# Side-chain changes in a nanobody modelled against a bacterial HEAT repeat protein

## The starting interface

The starting design was a 115-residue nanobody (VHH) whose three CDR loops lay against a bacterial HEAT repeat domain-containing protein, possibly a single domain of it.

Target sequence: MKFKNAFAPTEDELREWAKDPDAEYPDEMSQDWDLILADFDMAPTLITLACEESPNRKFFISCLYILAGDCVRVGVRKAAIEKVENLFKLVPKDAPKDLQLWIKRSQILFEQPSSYEYQGWGYGDLAYNSDT

Starting nanobody: EVQLVESGGGLVQAGESLRLSCAASGSIEGYFIVGWYRQPPGKQREGVAAIFIGGNAYYAESVKGRFAISKANAKNTVYLQMNSLRPEDTAVYYCKVKIAGESYWGQGTQVTVSS

Predicted starting complex, target first:
């Protein structure tokens, strides 16, 4: 599918993209689209779509890992941490276990910022490494 | 928290070049995105060029081959080289940086390209 604006996709566009198991990232952003979407303005949409069943839902969780990790990557940013902690309130109690794990891992990271590592957080690869 | 000041705008003839500079108040090394946006008269702000943390550069289709983004981390400065300028490039140009999910914007510099 083609996005009207890949820098600011709509929730409906992202939902359509999520349902296509053969979907590719927008050509102009293929390697860095997750960095664009890892934004506080996008975060409620990422949480909503992470809770919906789809082949690509873990991509939205990877964006959430990038967002949380960036609170500590270049120094500890307490205001950003508080914003992420407020996002936890948007996650339903019956949310998928991998999204609940994102909350737990983020809380541990904020208690121990030195545990940050780029592959898991900066690339968001922890979204794909469930230990359940 | 980071302050950005753009400079290098002005009035030029079509086909000429300009180089925009964006001075940051602190280190821009390690920011996920550093980039240039523009707002043409009566239009919404649009992306022009960006450098991502991995070093990849992205350009709007309308400026590919004419504009080049770069950064000098030691100077905390982002540049936009604009070649072969056209009247449709007339806009206020904004520097932006993004870290920890937040975007920080400069106040903009006017570029006017006359025919």
């Amino acid at each position: 599918m083609k996005f009207k604006n890949a820098f600011a996709p709509t929730e409906d566009e992202l939902r359509e993209w999520a349902k296509d198991p053969d979907a590719e990232y927008p050509d102009e952003m293929s390697q860095d689209w997750d960095l664009i979407l890892a934004d506080f303005d996008m975060a409620p949409t990422l949480i909503t779509l992470a809770c919906e069943e789809s082949p690509n839902r873990k991509f939205f969780i990877s964006c959430l890992y990038i967002l949380a990790g960036d609170c500590v990557r270049v120094g500890v940013r307490k205001a950003a941490i508080e914003k992420v902690e407020n996002l936890f309130k948007l996650v339903p109690k019956d949310a998928p276990k991998d999204l609940q794990l994102w909350i737990k891992r983020s809380q541990i990271l904020f208690e121990q910022p030195s545990s940050y590592e780029y592959q898991g957080w900066g690339y968001g690869d922890l979204a794909y490494n469930s230990d359940t | 928290e980071v302050q950005l000041v753009e400079s290098g705008g002005g009035l030029v003839q079509a086909g000429e070049s300009l180089r925009l500079s964006c001075a940051a108040s602190g280190s821009i090394e390690g920011y996920f995105i550093v980039g240039w946006y523009r707002q043409p008269p009566g239009k919404q702000r649009e992306g022009v060029a960006a450098i991502f943390i991995g070093g990849n550069a992205y350009y709007a289709e309308s400026v590919k081959g004419r504009f080049a983004i770069s950064k000098a981390n030691a100077k905390n400065t982002v540049y936009l080289q604009m070649n072969s300028l056209r009247p449709e490039d007339t806009a206020v140009y904004y520097c932006k940086v993004k870290i920890a999910g937040e975007s920080y914007w400069g106040q903009g510099t006017q570029v006017t390209v006359s025919s």

Residues are numbered sequentially along each chain, not by an antibody scheme. The binder's Phe32, Ile33 and Phe52 covered a helical patch that included target Leu35, Ile36 and Ile66. CDR2 also reached target Glu28 to Asp32, while CDR3 ran past target Asp39, Phe40 and Asp70 and formed a salt bridge from Glu102 to target Lys83.

All structures and outcomes here were computational predictions, not laboratory measurements. Each variant was built on, and compared with, the baseline, meaning the best design up to that point.

## CDR3 and the CDR1 patch

In CDR3, p.Ala100Ile altered a residue whose backbone hydrogen-bonded to target Asp70. It yielded a binder predicted to grip less firmly than the baseline and was dropped. The complex could no longer be modelled reliably, perhaps because a branched side chain did not fit so close to the target helix.

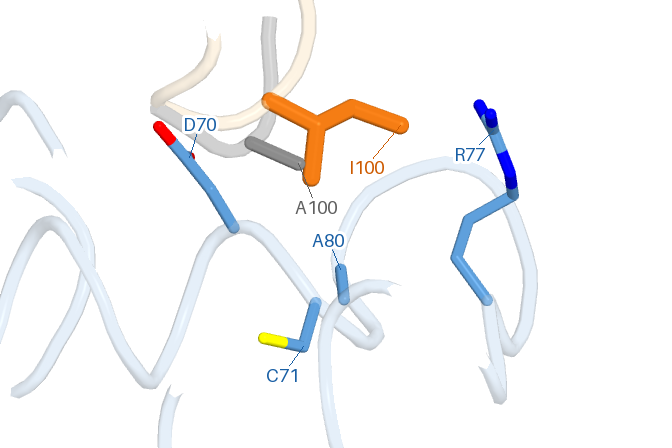
p.Ala100Ile near target Asp70, Cys71, Arg77 and Ala80, with the old side chain in gray, the new one in orange and target residues in blue. In every panel, a dashed line is a polar contact in that particular model; a bond that most other predictions lack is treated as absent in the text.

Further along CDR3, p.Ser103Asn replaced a serine that grazed target Asp39. Introduced into the baseline, it produced a predicted gain in binding and was kept. Asn103 lightly touched target Asp39 and Asp41. Its longer amide may have suited this acidic loop, although such faint contacts explained little.

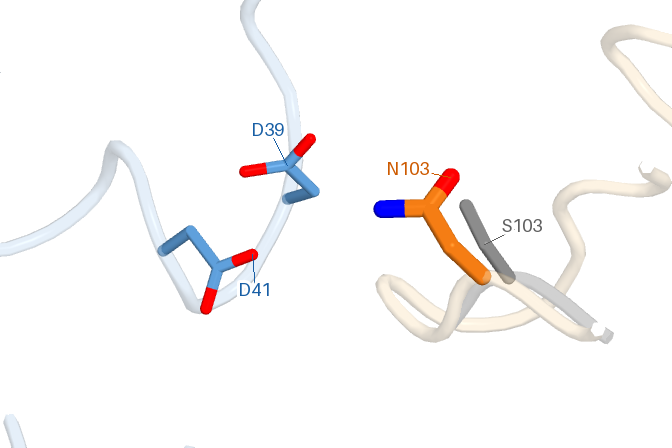
p.Ser103Asn beside target Asp39 and Asp41.

In CDR1, p.Ile33Met changed a side chain resting on target Ile36. Versus the baseline, the variant was predicted to bind about equally well, and it was not adopted. Met33 made no persistent contact, suggesting that the isoleucine had contributed little.

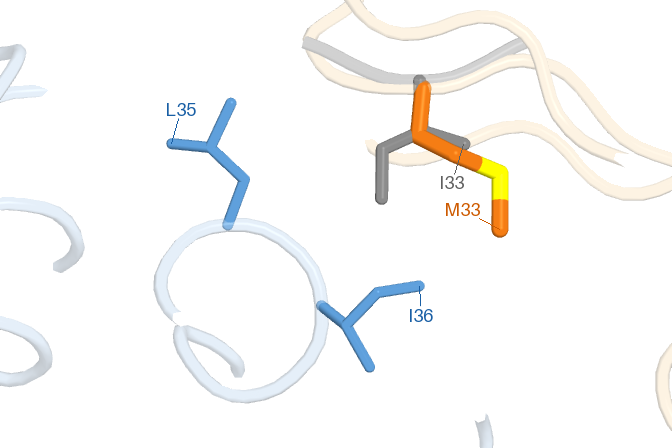
p.Ile33Met beside target Leu35 and Ile36.

The pair p.Phe32Tyr and p.Gly101Tyr altered a CDR1 ring lying against target Leu35, Ile66, Asp70 and Arg73, and a CDR3 glycine hydrogen-bonded, backbone to backbone, with target Phe40. Together they seemed to hurt predicted binding badly and were discarded. Tyr32 hydrogen-bonded to target Asp70 and Arg73 but left Ile66, while Tyr101 lost the backbone bond and pressed against target Phe40, Leu67, Asp70 and Ala80. The binder shifted, and its Gly30 and Asn56 lost their bonds to target Arg73 and Asp32, respectively. Added bulk probably displaced it, though neither change could be blamed alone.

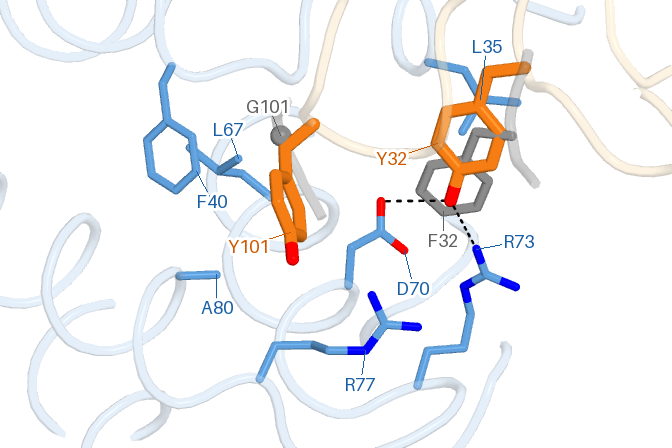
p.Phe32Tyr and p.Gly101Tyr among target Leu35, Phe40, Leu67, Asp70 and Arg73.

Another variant combined p.Lys98Tyr with p.Gly101Tyr. Gly101 held its bond to target Phe40, and Lys98, also in CDR3, formed a salt bridge with target Asp39 and hydrogen bonds to the backbone of target Leu35 and Ile36. This binder was predicted to grip far less firmly and was rejected. No dependable placement emerged, possibly because the rings crowded a closely fitted loop.

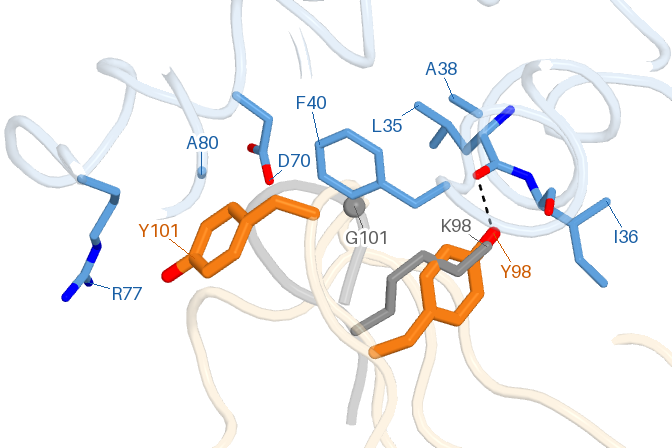
p.Lys98Tyr and p.Gly101Tyr near target Leu35, Ile36, Phe40 and Asp70.

## CDR2 and the acidic surface beneath CDR3

In CDR2, p.Gly54Asn added a side chain where the binder had no lasting contact. It produced no net change in predicted binding, so the baseline stood. Asn54 also stayed clear of the target, consistent with a position outside the interface.

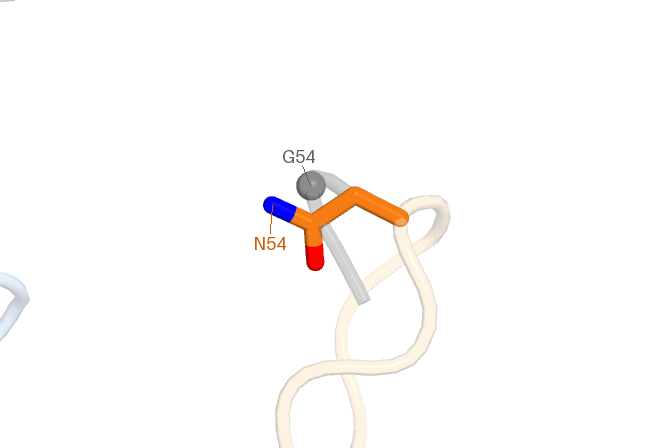
p.Gly54Asn, with the old binder laid onto the new pose and no target residue near enough to draw.

The change p.Lys98Glu reversed the charge of the CDR3 residue that paired with target Asp39 and bonded to the nearby backbone. Versus the baseline, it was predicted to bind worse and was set aside. Glu98 only brushed target Leu35, Ala38 and Asp39. A carboxylate cannot donate hydrogen bonds to backbone carbonyls, and Asp39 probably repelled it.

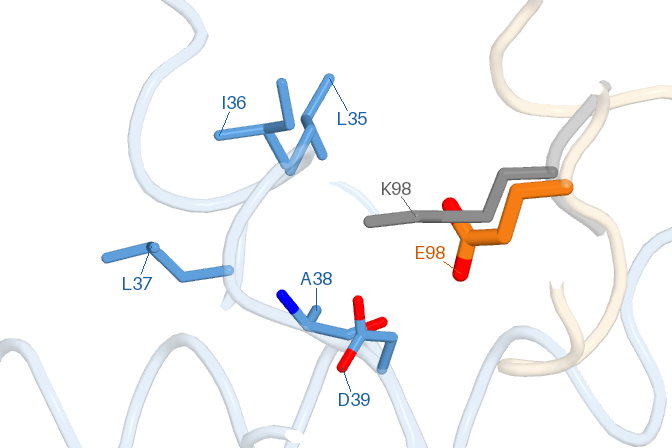
p.Lys98Glu beside target Leu35, Ile36, Ala38 and Asp39.

Within CDR3, p.Ile99Phe and p.Gly101Asp replaced the isoleucine against target Val74 and Arg77 and the glycine bonded to target Phe40. The pair seemed to hurt predicted binding and was not retained. Phe99 kept the old contacts and added target Asp70. Asp101 formed a salt bridge with target Arg77 but sat close to the like-charged Asp70, and the Phe40 backbone bond passed to binder Ala100. Repulsion or loop rearrangement may have outweighed the new contacts.

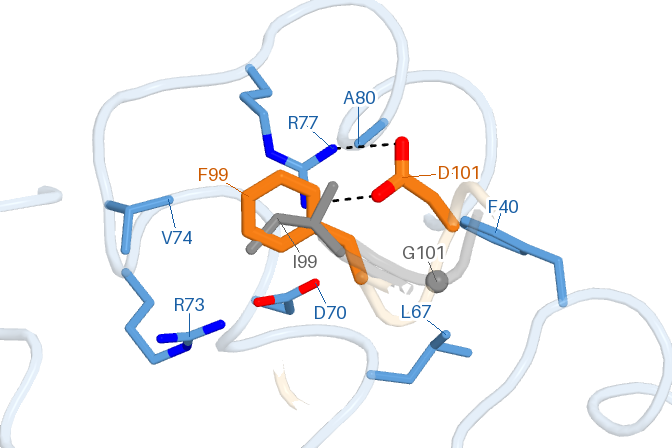
p.Ile99Phe and p.Gly101Asp near target Phe40, Asp70, Val74 and Arg77.

Next, p.Tyr58Lys was combined with p.Lys98Leu. Tyr58 in CDR2 lay along target Glu28, Met29 and Asp32, hydrogen-bonding to the last, while Lys98 held its salt bridge and backbone bonds around target Asp39. The resulting binder was predicted to grip more firmly, and both changes entered the baseline. Lys58 formed a salt bridge with target Asp32 and a hydrogen bond to Ser30, and Leu98 retained only packing against target Asp39. Positive charge plausibly suited the acidic stretch facing CDR2, and the Lys98 bonds evidently could be spared in this combination. The individual contributions were not separated.

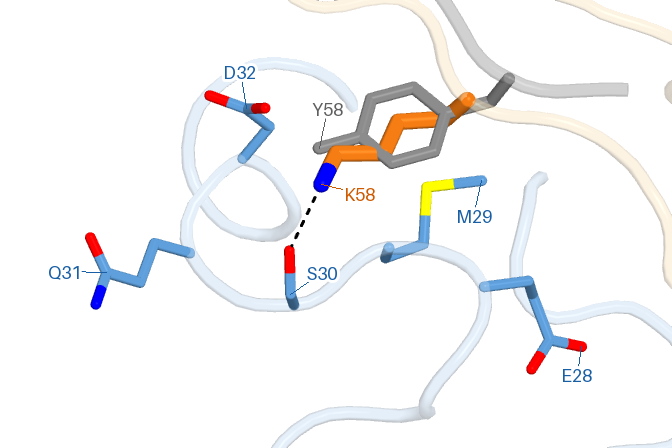
p.Tyr58Lys beside target Glu28, Met29, Ser30 and Asp32.

## The CDR2 rim

The change p.Gly54Asp placed an acid at the CDR2 glycine that had no settled partner. Introduced into the baseline, it left predicted binding essentially unchanged and was not kept. Asp54 approached target Asp32, but the like charges apparently cost little at this peripheral site.

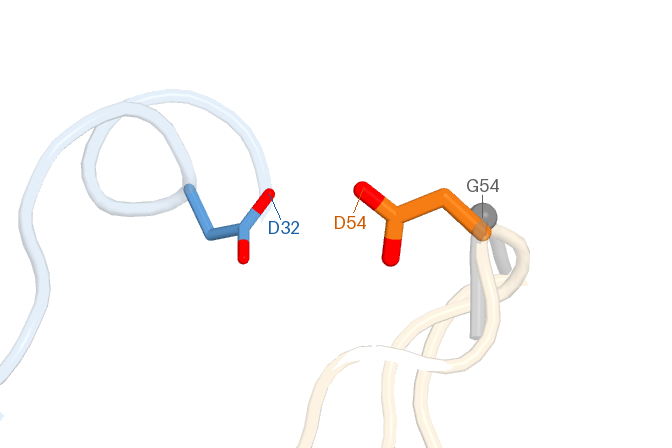
p.Gly54Asp near target Asp32.

Nearby, p.Tyr59Phe removed the hydroxyl from a ring that skimmed target Phe7 and Glu28. The variant was predicted to bind as well as the baseline, which remained in place. Phe59 made the same marginal contacts, so the hydroxyl appeared dispensable.

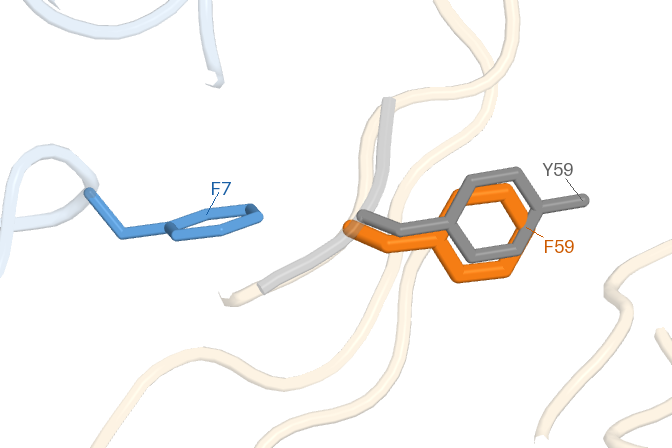
p.Tyr59Phe near target Phe7.

Also in CDR2, p.Asn56His replaced an amide hydrogen-bonded to target Asp32. It seemed to do nothing to predicted binding and was not carried forward. His56 made only glancing contact with that aspartate. The lost bond may have mattered little because binder Lys58 also engaged Asp32.

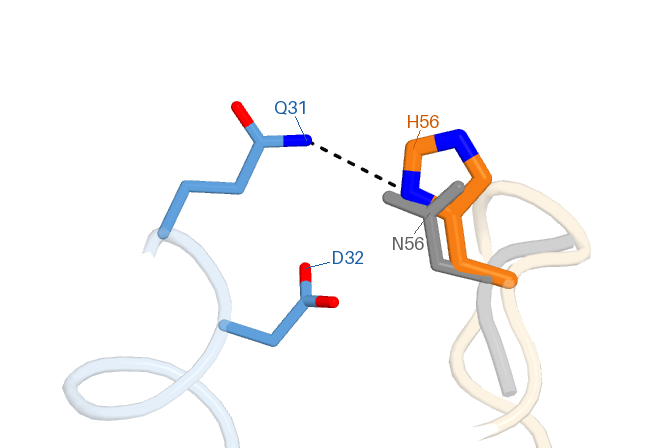
p.Asn56His beside target Gln31 and Asp32.

## Around target Leu35, Ile36 and Asp39

In CDR3, p.Asn103Tyr replaced an asparagine that now hydrogen-bonded to target Asp39. It yielded a binder predicted to grip far less firmly and was discarded. Tyr103 kept that bond, lay against Asp39 and bonded to the backbone of target Ile36, but binder Leu98 lost its contact with Asp39. The ring may have intruded on its neighbour, although the contacts did not explain so large a loss.

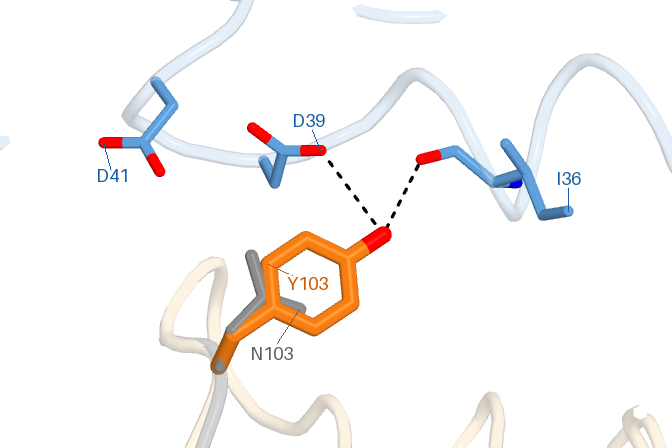
p.Asn103Tyr beside target Ile36, Asp39 and Asp41.

In CDR1, p.Ile33Val shortened the side chain resting on target Ile36. It produced a predicted gain in binding and became part of the baseline. Val33 met both target Leu35 and Ile36, and binder Leu98 now reached Ile36 too. Unlike the longer isoleucine or methionine, the compact valine may have let this hydrophobic cluster settle closer.

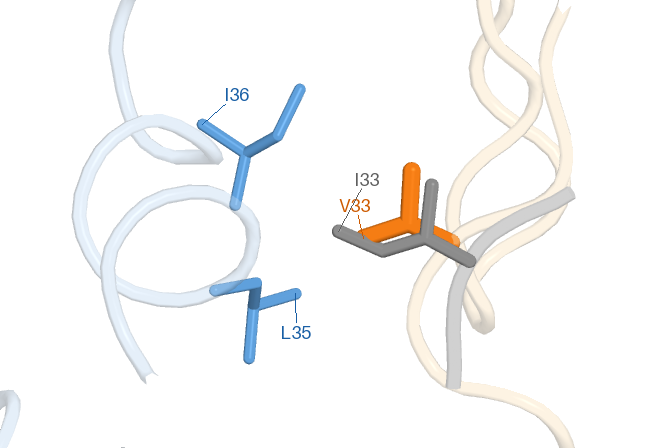
p.Ile33Val beside target Leu35 and Ile36.

The CDR3 changes p.Ala100Asn and p.Asn103His altered the alanine whose backbone bonded to target Asp70 and the asparagine bonded to target Asp39. Versus the baseline, the variant was predicted to bind much worse and was rejected. Its position on the target could not be established. Larger residues had already fared poorly at each site, so either change could have been responsible.

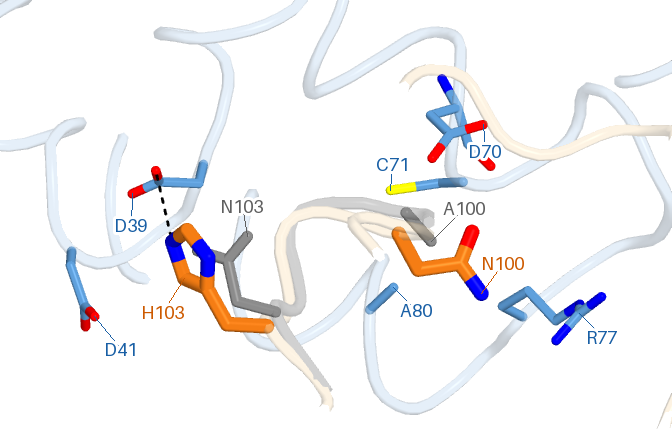
p.Ala100Asn and p.Asn103His near target Asp39, Asp41, Asp70 and Arg77.

## Contacts along the Asp70 helix

One variant paired p.Lys58Phe with p.Ala100Leu. Lys58 lay against target Glu28 and Met29 and bonded to Ser30, while Ala100 made its backbone bond to target Asp70. The pair seemed to hurt predicted binding severely and was dropped. No trustworthy complex was obtained. Crowding at binder position 100 would fit the isoleucine and asparagine results, but losing the lysine may also have contributed.

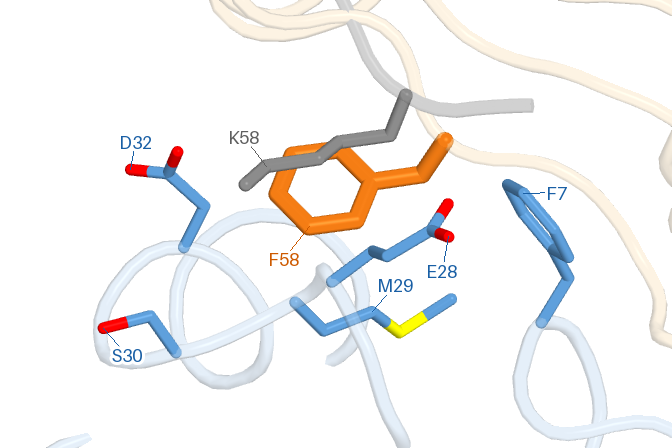
p.Lys58Phe beside target Phe7, Glu28, Met29, Ser30 and Asp32.

In CDR1, p.Phe32Leu replaced the ring nestled among target Leu35, Ile66, Asp70, Arg73 and Tyr118. It yielded a binder predicted to grip more firmly and was adopted. Leu32 kept the contacts with target Leu35, Ile66 and Asp70 and gave up the others. A smaller aliphatic side chain probably fitted the hollow more comfortably, in keeping with the poor showing of the variant containing Tyr32.

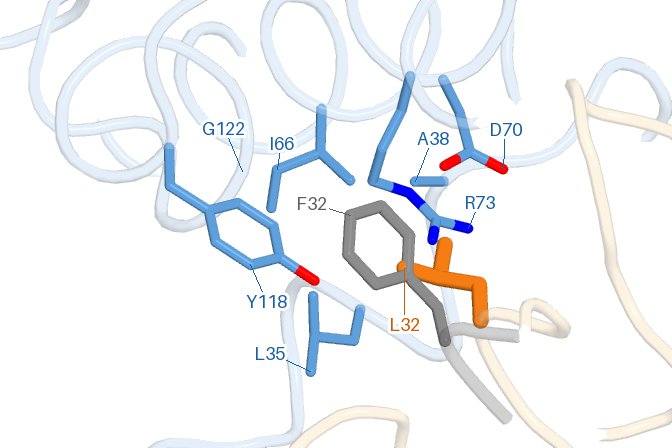
p.Phe32Leu among target Leu35, Ile66, Asp70, Arg73 and Tyr118.

In CDR3, p.Gly101Ala added a methyl group to the glycine bonded to the target Phe40 backbone. It produced no net change in predicted binding and was not taken up. Unlike tyrosine or aspartate, Ala101 preserved that bond, and it touched target Phe40 and Leu67. Any benefit may have been offset as binder Leu32 lost target Ile66 and binder Leu98 lost target Ile36.

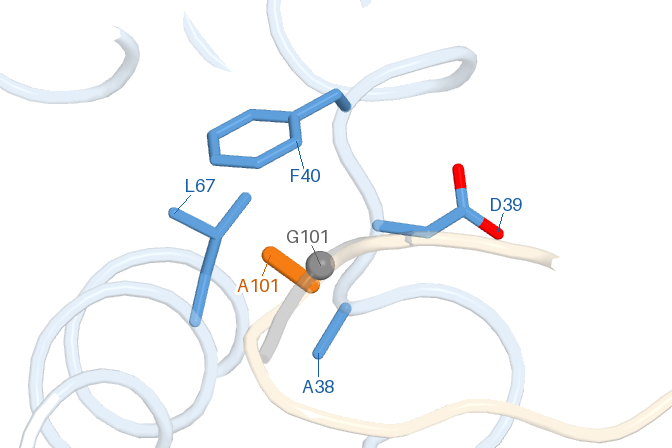
p.Gly101Ala beside target Phe40 and Leu67.

## The resulting design and the target's preferences

The best design carried p.Phe32Leu, p.Ile33Val, p.Tyr58Lys, p.Lys98Leu and p.Ser103Asn. It was predicted to bind far better than the starting nanobody, and its interface was modelled with confidence.

Final nanobody: EVQLVESGGGLVQAGESLRLSCAASGSIEGYLVVGWYRQPPGKQREGVAAIFIGGNAKYAESVKGRFAISKANAKNTVYLQMNSLRPEDTAVYYCKVLIAGENYWGQGTQVTVSS

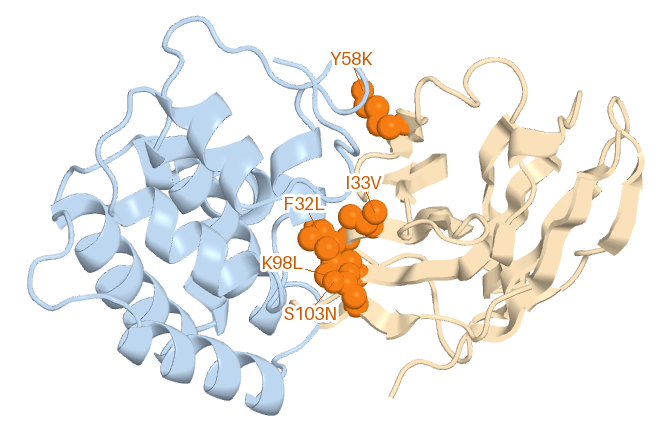
The final complex, with the target in pale blue, the binder in pale orange and side chains that differ from the start as orange spheres.

The predictions favored compact hydrophobic residues over target Leu35, Ile36 and Ile66, namely leucine at binder position 32 and valine at 33, alongside the unchanged Phe52. Lys58, facing target Asp32, and Leu98, against target Ile36 and Asp39, were favored as a pair. Position 103 was best served by asparagine, a modest polar side chain able to bond to target Asp39.

CDR3 appeared to need small residues where its backbone bonded to target Asp70 and Phe40, with alanine at 100 and glycine or alanine at 101. The binder's Gly30 bond to target Arg73, Ile99 contact with Arg77 and Glu102 salt bridge to Lys83 persisted but were never tested individually. Positions 54, 56 and 59 tolerated the changes tried without gaining from them.

The predictions argued against enlarging position 100, placing an acid at 98 or putting tyrosine at 103. Tyrosine or aspartate at 101 also looked unfavorable, though only in combined changes. Overall, they favored a close fit of modest side chains over added bulk, even when that bulk made new contacts.